Target, a DUF4760 domain-containing protein from Maricaulis: MLQYAPLLIAIGSLITATMSFLSFRHVRKAAVRSETVNLIMRMTSDAHVSGMLDRFRSLRLSLDAQDRSNPSLDTLRRHTFVWDGAPWDPTRVVKDMFNFYEAMALGAQANWLDEKILRSYWRTSYVLDFADFTAYVADMRSEALGGPRLYNAYEALVRKWRSSAV

Starting design, an 83-residue minibinder: MSEEEFKELIVKAAVELFKGQYKEMRKDLKKVAKKNGYTTKEAIELVLDMIFVVFGIPPEVQEEVMKYVMEEEEEEEEEEEEE

Modelled complex:
Amino acid sequence: MLQYAPLLIAIGSLITATMSFLSFRHVRKAAVRSETVNLIMRMTSDAHVSGMLDRFRSLRLSLDAQDRSNPSLDTLRRHTFVWDGAPWDPTRVVKDMFNFYEAMALGAQANWLDEKILRSYWRTSYVLDFADFTAYVADMRSEALGGPRLYNAYEALVRKWRSSAV
Amino acid sequence: MSEEEFKELIVKAAVELFKGQYKEMRKDLKKVAKKNGYTTKEAIELVLDMIFVVFGIPPEVQEEVMKYVMEEEEEEEEEEEEE
């Protein structure tokens, strides 16, 4: 029984997450705001989520140290990156982070996440990370890879948040 | 009951509970996918991957959930062609 506790907790989390987003989408805005704050708190305190964020931040520092700002896809593929004592594929690190930003933007459009709260917490990271990886995005938008619409929701949100005063 | 059989039962129960929520999840994401130039399947995959990461969902559950989603999206694509 105790050896199955992590599995039971994870299953409960999946159900809770999907029910929370779906159950509150048509309820008062306070419920959506509360779930958005809960998501952000898990992202900052949960070791699984923080690992993705830490890897991406470390990769940015590694790229900067070698004067590889705004890297193309080819530059990322050739970049040697070590995190926590192990080699990591830089393209996967960037893709994981940008896919996560895209999913959050889609969640905001579906009214599962409160865009105002996401902006309060994520605005600087969202805007700066997109601006620093435009070459990567352009390469990934090729027909052979992600197609021309890849990261459209993320880009739209960046443009909206960048045009807003303060 | 063996440990493997019990684990499989728990995973199947979780997927069955997910199935009860999927229709509404799909309805919300279909509109958002169209707005952004994604297929409904692509938008669902992106959002589910975020949920799997944030909530630490085990690979066994992820695999069965995605298997169900892929089967459902193939059926839905056939119905959409009739519209």

The site was a long, mostly helical surface. The binder's first helix ran along the target's N-terminal helix and on past target W112, while its second helix lay against target L39, R42 and the stretch from N99 to L106. All structures and binding effects here were computed, and none was tested experimentally.

Step 1 was G56N, in the binder loop after the second helix, where the glycine grazed target A10. The variant was predicted to gain affinity and was carried forward. The asparagine only brushed target D46 and H48. A polar side chain may have suited those neighbors, but such light contact explained little.

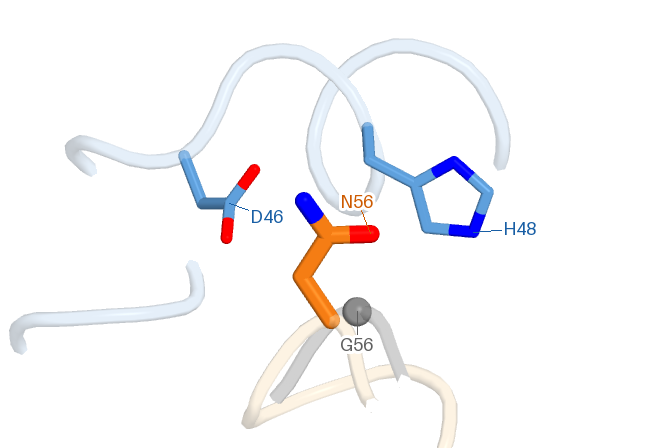
G56N beside target D46 and H48, with the old side chain gray, the new one orange and target residues blue. In every panel, a dashed line is a polar contact in that particular model; some don't hold up in repeat predictions, and the text doesn't count them.

Step 2 was F55Y, at the end of the second helix, where the phenylalanine rested on target R42. Predicted binding was about as tight as for the best design so far, so the change was set aside. The tyrosine kept R42, added target A17 and hydrogen-bonded to target E35. Elsewhere, binder Y38 and E42 lost target R149, possibly cancelling the benefit.

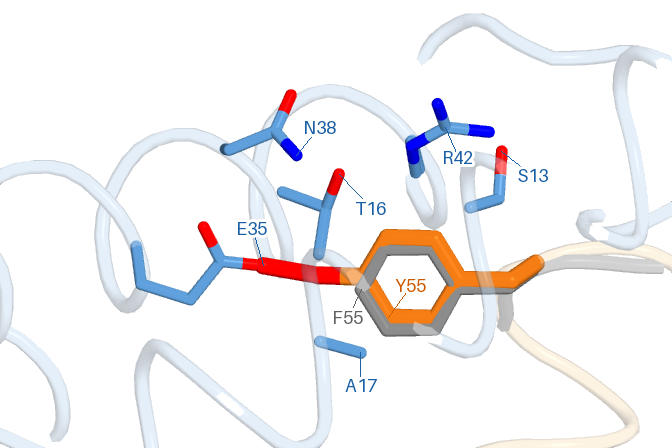
F55Y among target A17, E35, N38 and R42.

Step 3 combined I10K and K35R in the first helix. The isoleucine had touched target L7, and the lysine target Q109. The mutant was expected to bind less avidly and was dropped. Binder K10 lay against target L8, R35 scarcely reached Q109, and the contacts with target R149 disappeared. A charge among leucines was a plausible cost, though neither change was tried alone.

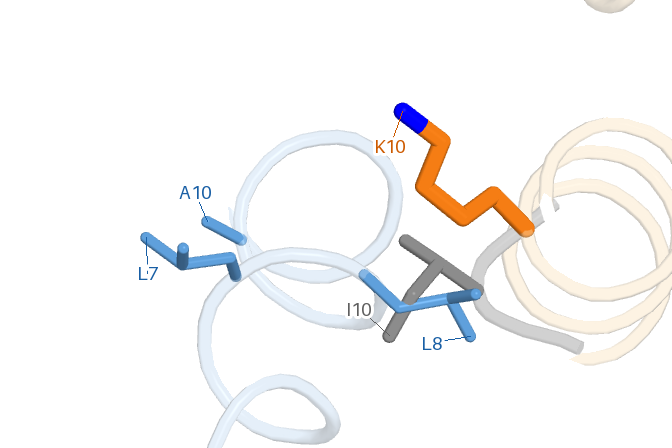
I10K near target L7, L8 and A10.

Step 4 was Q21E, midway along the first helix, where the glutamine had no steady partner in that model. It likely made a looser binder and was discarded. The glutamate settled on target T18 and L22, neither of which could offset its charge, and that may have been the penalty.

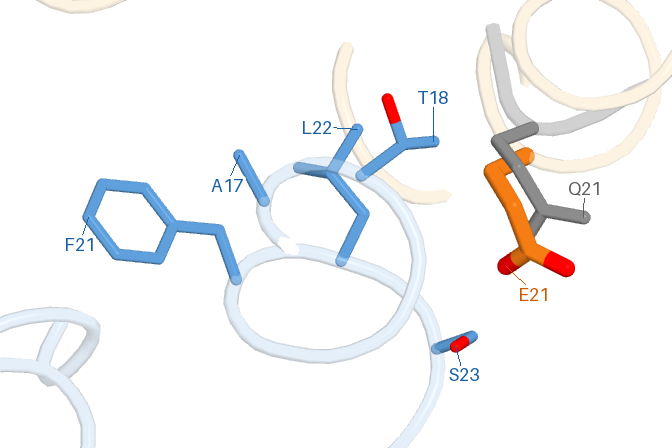
Q21E near target T18, F21 and L22.

Step 5 was L29M, at a first-helix leucine that leaned on target W112. The variant gained predicted affinity and became the best design so far. Methionine kept W112 and also reached target L106, so its longer, flexible side chain probably filled this hydrophobic patch better. Binder D28 also picked up a salt bridge to target R28, and binder N36 a contact with L106.

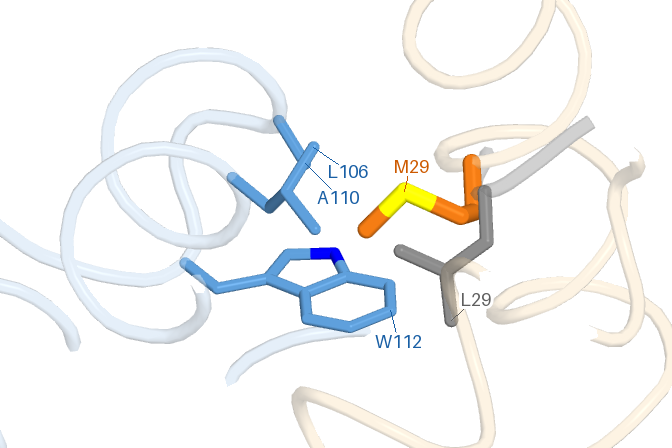
L29M beside target L106, A110 and W112.

Step 6 was M50V, in the second helix, where the methionine nestled among target L39, F100, A103 and M104. Modeled binding was far looser, and the methionine stayed. Valine reached only F100 and A103, while binder M29 and L46 both lost target L106. The short, branched side chain apparently left the pocket underfilled and disturbed the packing around it.

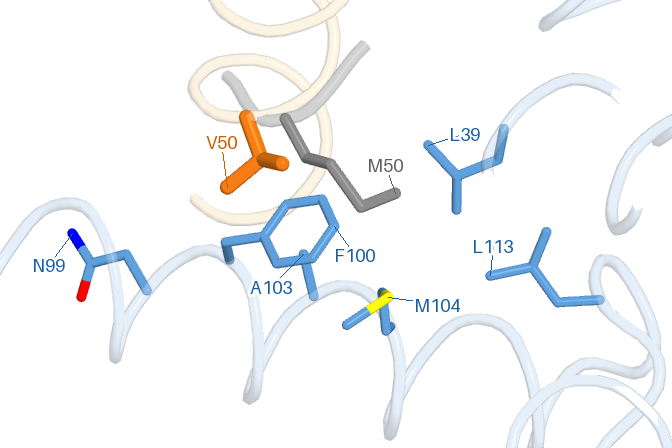
M50V amid target L39, F100, A103 and M104.

Step 7 was L17Q, at a first-helix leucine lying against target I15. The mutant was predicted to bind less avidly and was not kept. Glutamine found no lasting partner, and binder D28 lost its hydrogen bond to target W112. An amide was presumably a poor substitute for leucine against a nonpolar surface.

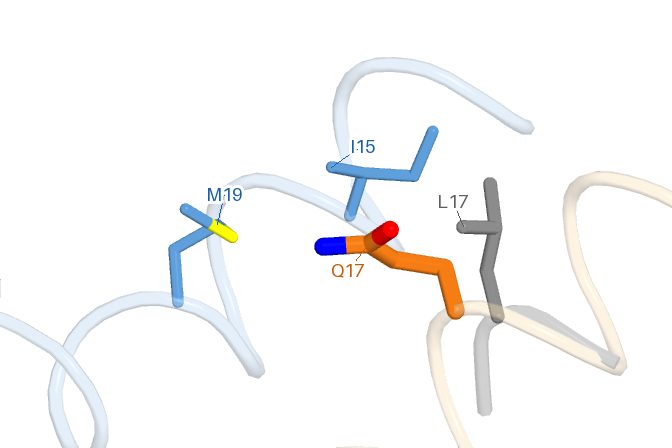
L17Q near target I15 and M19.

Step 8 was E42W, early in the second helix, where the glutamate formed a salt bridge with target R149. This likely made a much looser binder, and it was rejected. Tryptophan lay on target L150 instead, and binder Q21 and N36 lost contacts. The added hydrophobic surface seemingly could not replace the charge pair.

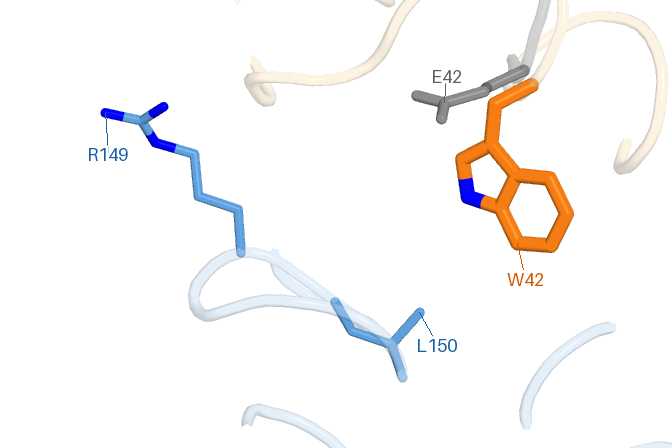
E42W beside target R149 and L150.

Step 9 was V54I, late in the second helix. The valine touched target L39, R42 and F100, and its backbone hydrogen-bonded to R42. The variant roughly kept its predicted affinity and was not adopted. Isoleucine touched the same residues, but the hydrogen bond went and binder M50 lost L39. The extra carbon seemed to fit without adding anything useful.

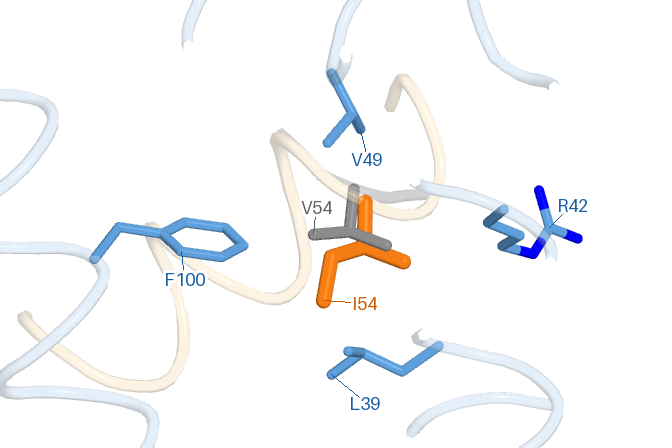
V54I among target L39, R42, V49 and F100.

Step 10 paired N36D with F55L. Binder N36, at the end of the first helix, touched target L106 and A153 and hydrogen-bonded to Q109 and, through its own backbone, to N152. Binder F55 lay on target S13, A17 and R42. Predicted binding was far weaker, and both changes were dropped. The complex could not be modeled reliably, so there were no new contacts to read. Losing either the amide's hydrogen-bond donor or the aromatic ring could have been responsible.

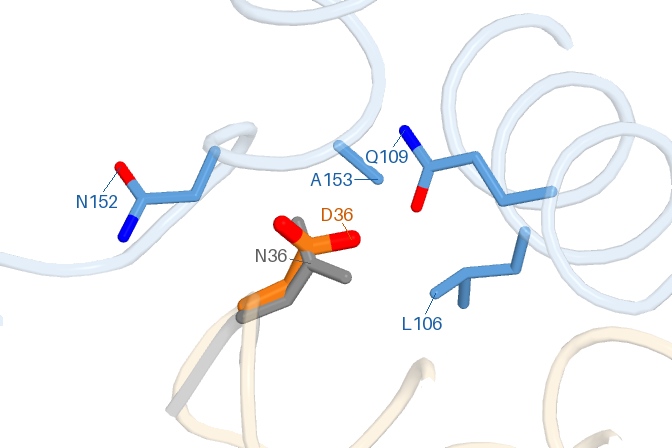
N36D with target L106, Q109, N152 and A153.

Step 11 combined A14E and M29R in the first helix. The alanine sat against target I11, and the methionine against target L106 and W112. The mutant was expected to bind far less avidly and was discarded. Its placement on the target was uncertain. Both changes put charge on hydrophobic patches, a likely cause, but their shares could not be separated.

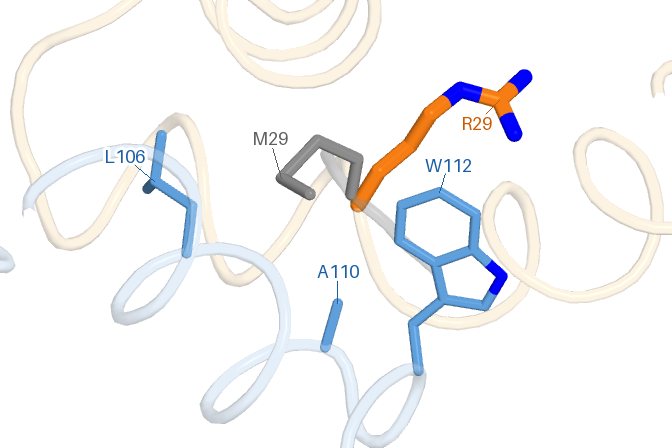
M29R with target L106, A110 and W112.

Step 12 was V47S, at a second-helix valine touching target W112. It likely made a far looser binder, so the valine stayed. Again no trustworthy binding mode emerged. Serine, being smaller and polar, may have undermined the packing around W112 or the binder's own core.

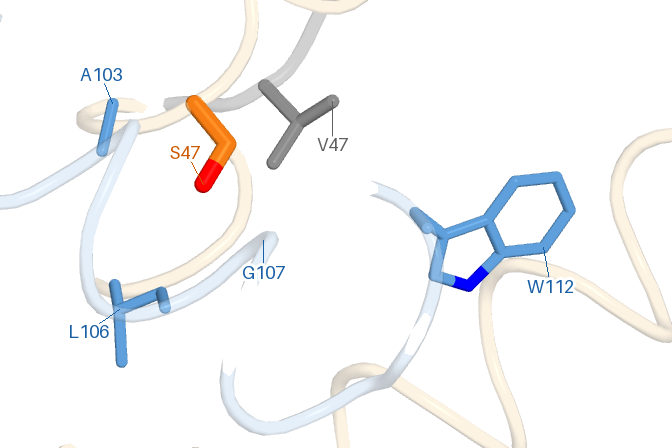
V47S near target A103, L106, G107 and W112.

Step 13 combined I51Y and F55Y, one turn apart on the second helix. The isoleucine only skimmed target L14 and A17, while the phenylalanine lay on target S13, A17 and R42. The variant was predicted to gain affinity, and both changes were carried forward. Binder Y51 packed against target A17 and E35. Binder Y55 kept the old contacts, added E35, and hydrogen-bonded to target E35 and N38. Tyrosine plausibly suited this mixed surface by offering both a ring and a hydroxyl. F55Y alone had been neutral on an earlier design, which pointed to Y51 or the pairing, but I51Y was never tried separately.

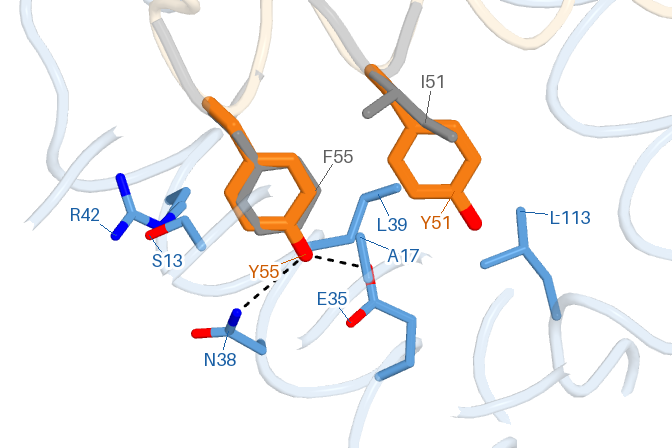
I51Y and F55Y among target S13, A17, E35, N38 and R42.

Step 14 combined E3F and N36W at opposite ends of the first helix. The glutamate touched target Y4, and the asparagine touched target L106 and hydrogen-bonded to Q109, N152 and A153. Modeled binding was looser, and the pair was dropped. Binder F3 lay on target L7, while W36 covered target L106, N152, A153 and A156 without any hydrogen bonds. Binder Y38 also lost its bond to the backbone of target Y151. Trading that polar network for bulk may have hurt, though E3F could have contributed.

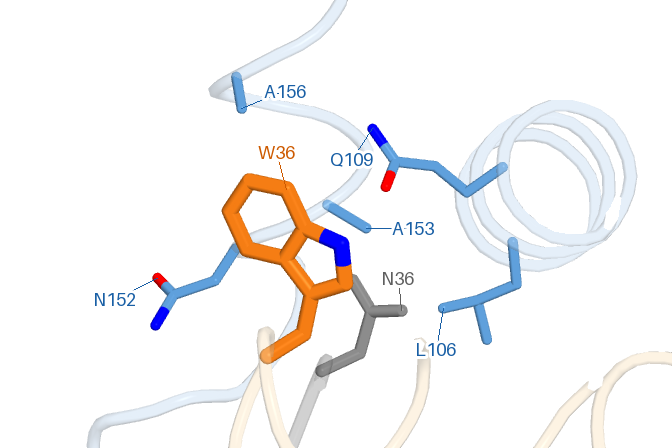
N36W beside target L106, Q109, N152, A153 and A156.

Step 15 paired E3T with D49E. Binder E3 rested on target Y4, and D49, in the second helix, had no steady partner. The mutant was expected to bind about as well as the best design so far and was set aside. Threonine kept Y4 and added a hydrogen bond to it, while binder E49 also stayed clear of the target. A bond at the edge of the interface may simply have been worth little.

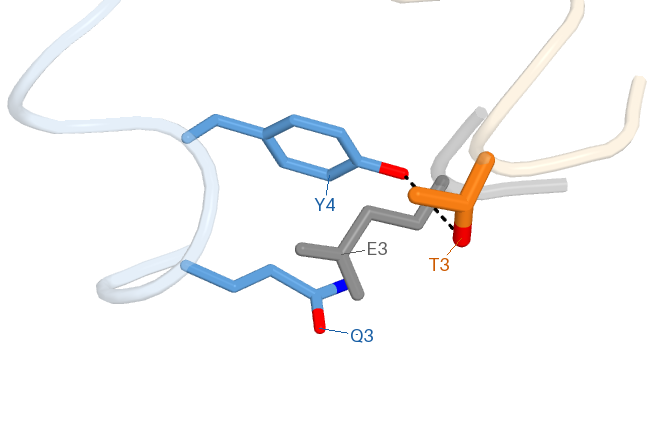
E3T beside target Q3 and Y4.

Step 16 was Q21E on the updated binder, whose glutamine now touched target T18 and L22. It likely made a looser binder and was not kept. Glutamate retained L22 and formed a salt bridge with target R25, but it lost T18, and binder D28 lost its bridge to target R28. With or without a new salt bridge, this position seemed to prefer the neutral amide.

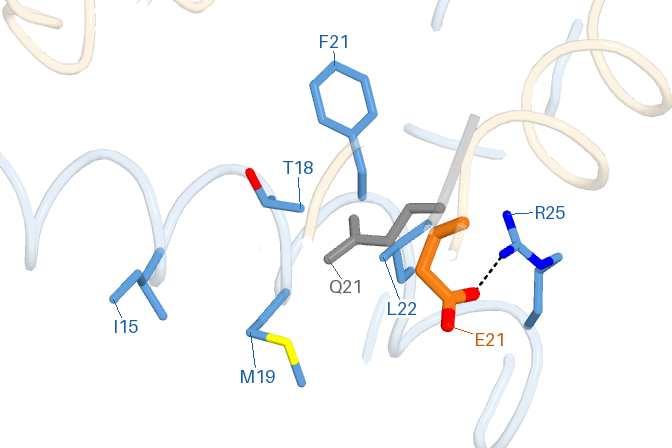
Q21E near target T18, L22 and R25.

The best design overall came from step 13 and carried L29M, I51Y, F55Y and G56N. It was predicted to bind far better than the start, with a confidently modeled interface.

Final sequence: MSEEEFKELIVKAAVELFKGQYKEMRKDMKKVAKKNGYTTKEAIELVLDMYFVVYNIPPEVQEEVMKYVMEEEEEEEEEEEEE

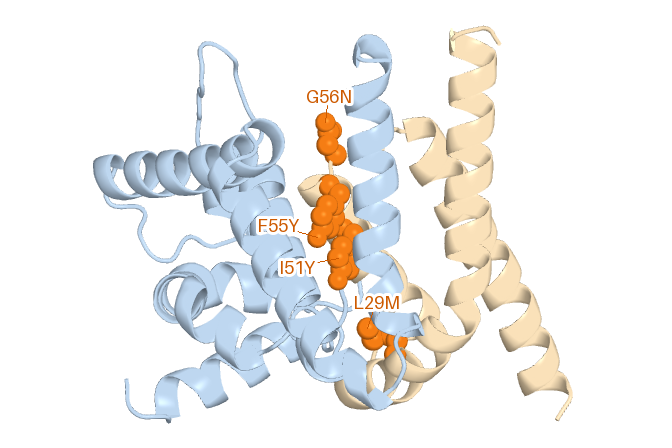
The final complex, with the target pale blue, the binder pale orange and side chains that differ from the start as orange spheres.

For this target, the predictions favored a well-filled hydrophobic center: binder M50 in the pocket of target L39, F100, A103 and M104, and binder M29 and V47 against target W112. Valine or isoleucine served at binder position 54. Along the target's N-terminal helix, they favored keeping binder L17 nonpolar, and probably I10 and A14 too, with neutral glutamine at 21.

Around that center, they favored tyrosines together at binder positions 51 and 55, facing target A17, E35 and N38, along with asparagine at 56 and an acid at 42 for target R149. The hydrogen bonds of binder N36 looked worth keeping, though that evidence came only from paired changes. The things to avoid were shrinking the central side chains, putting polar or charged groups on hydrophobic patches, and swapping an established polar contact for a bulky ring.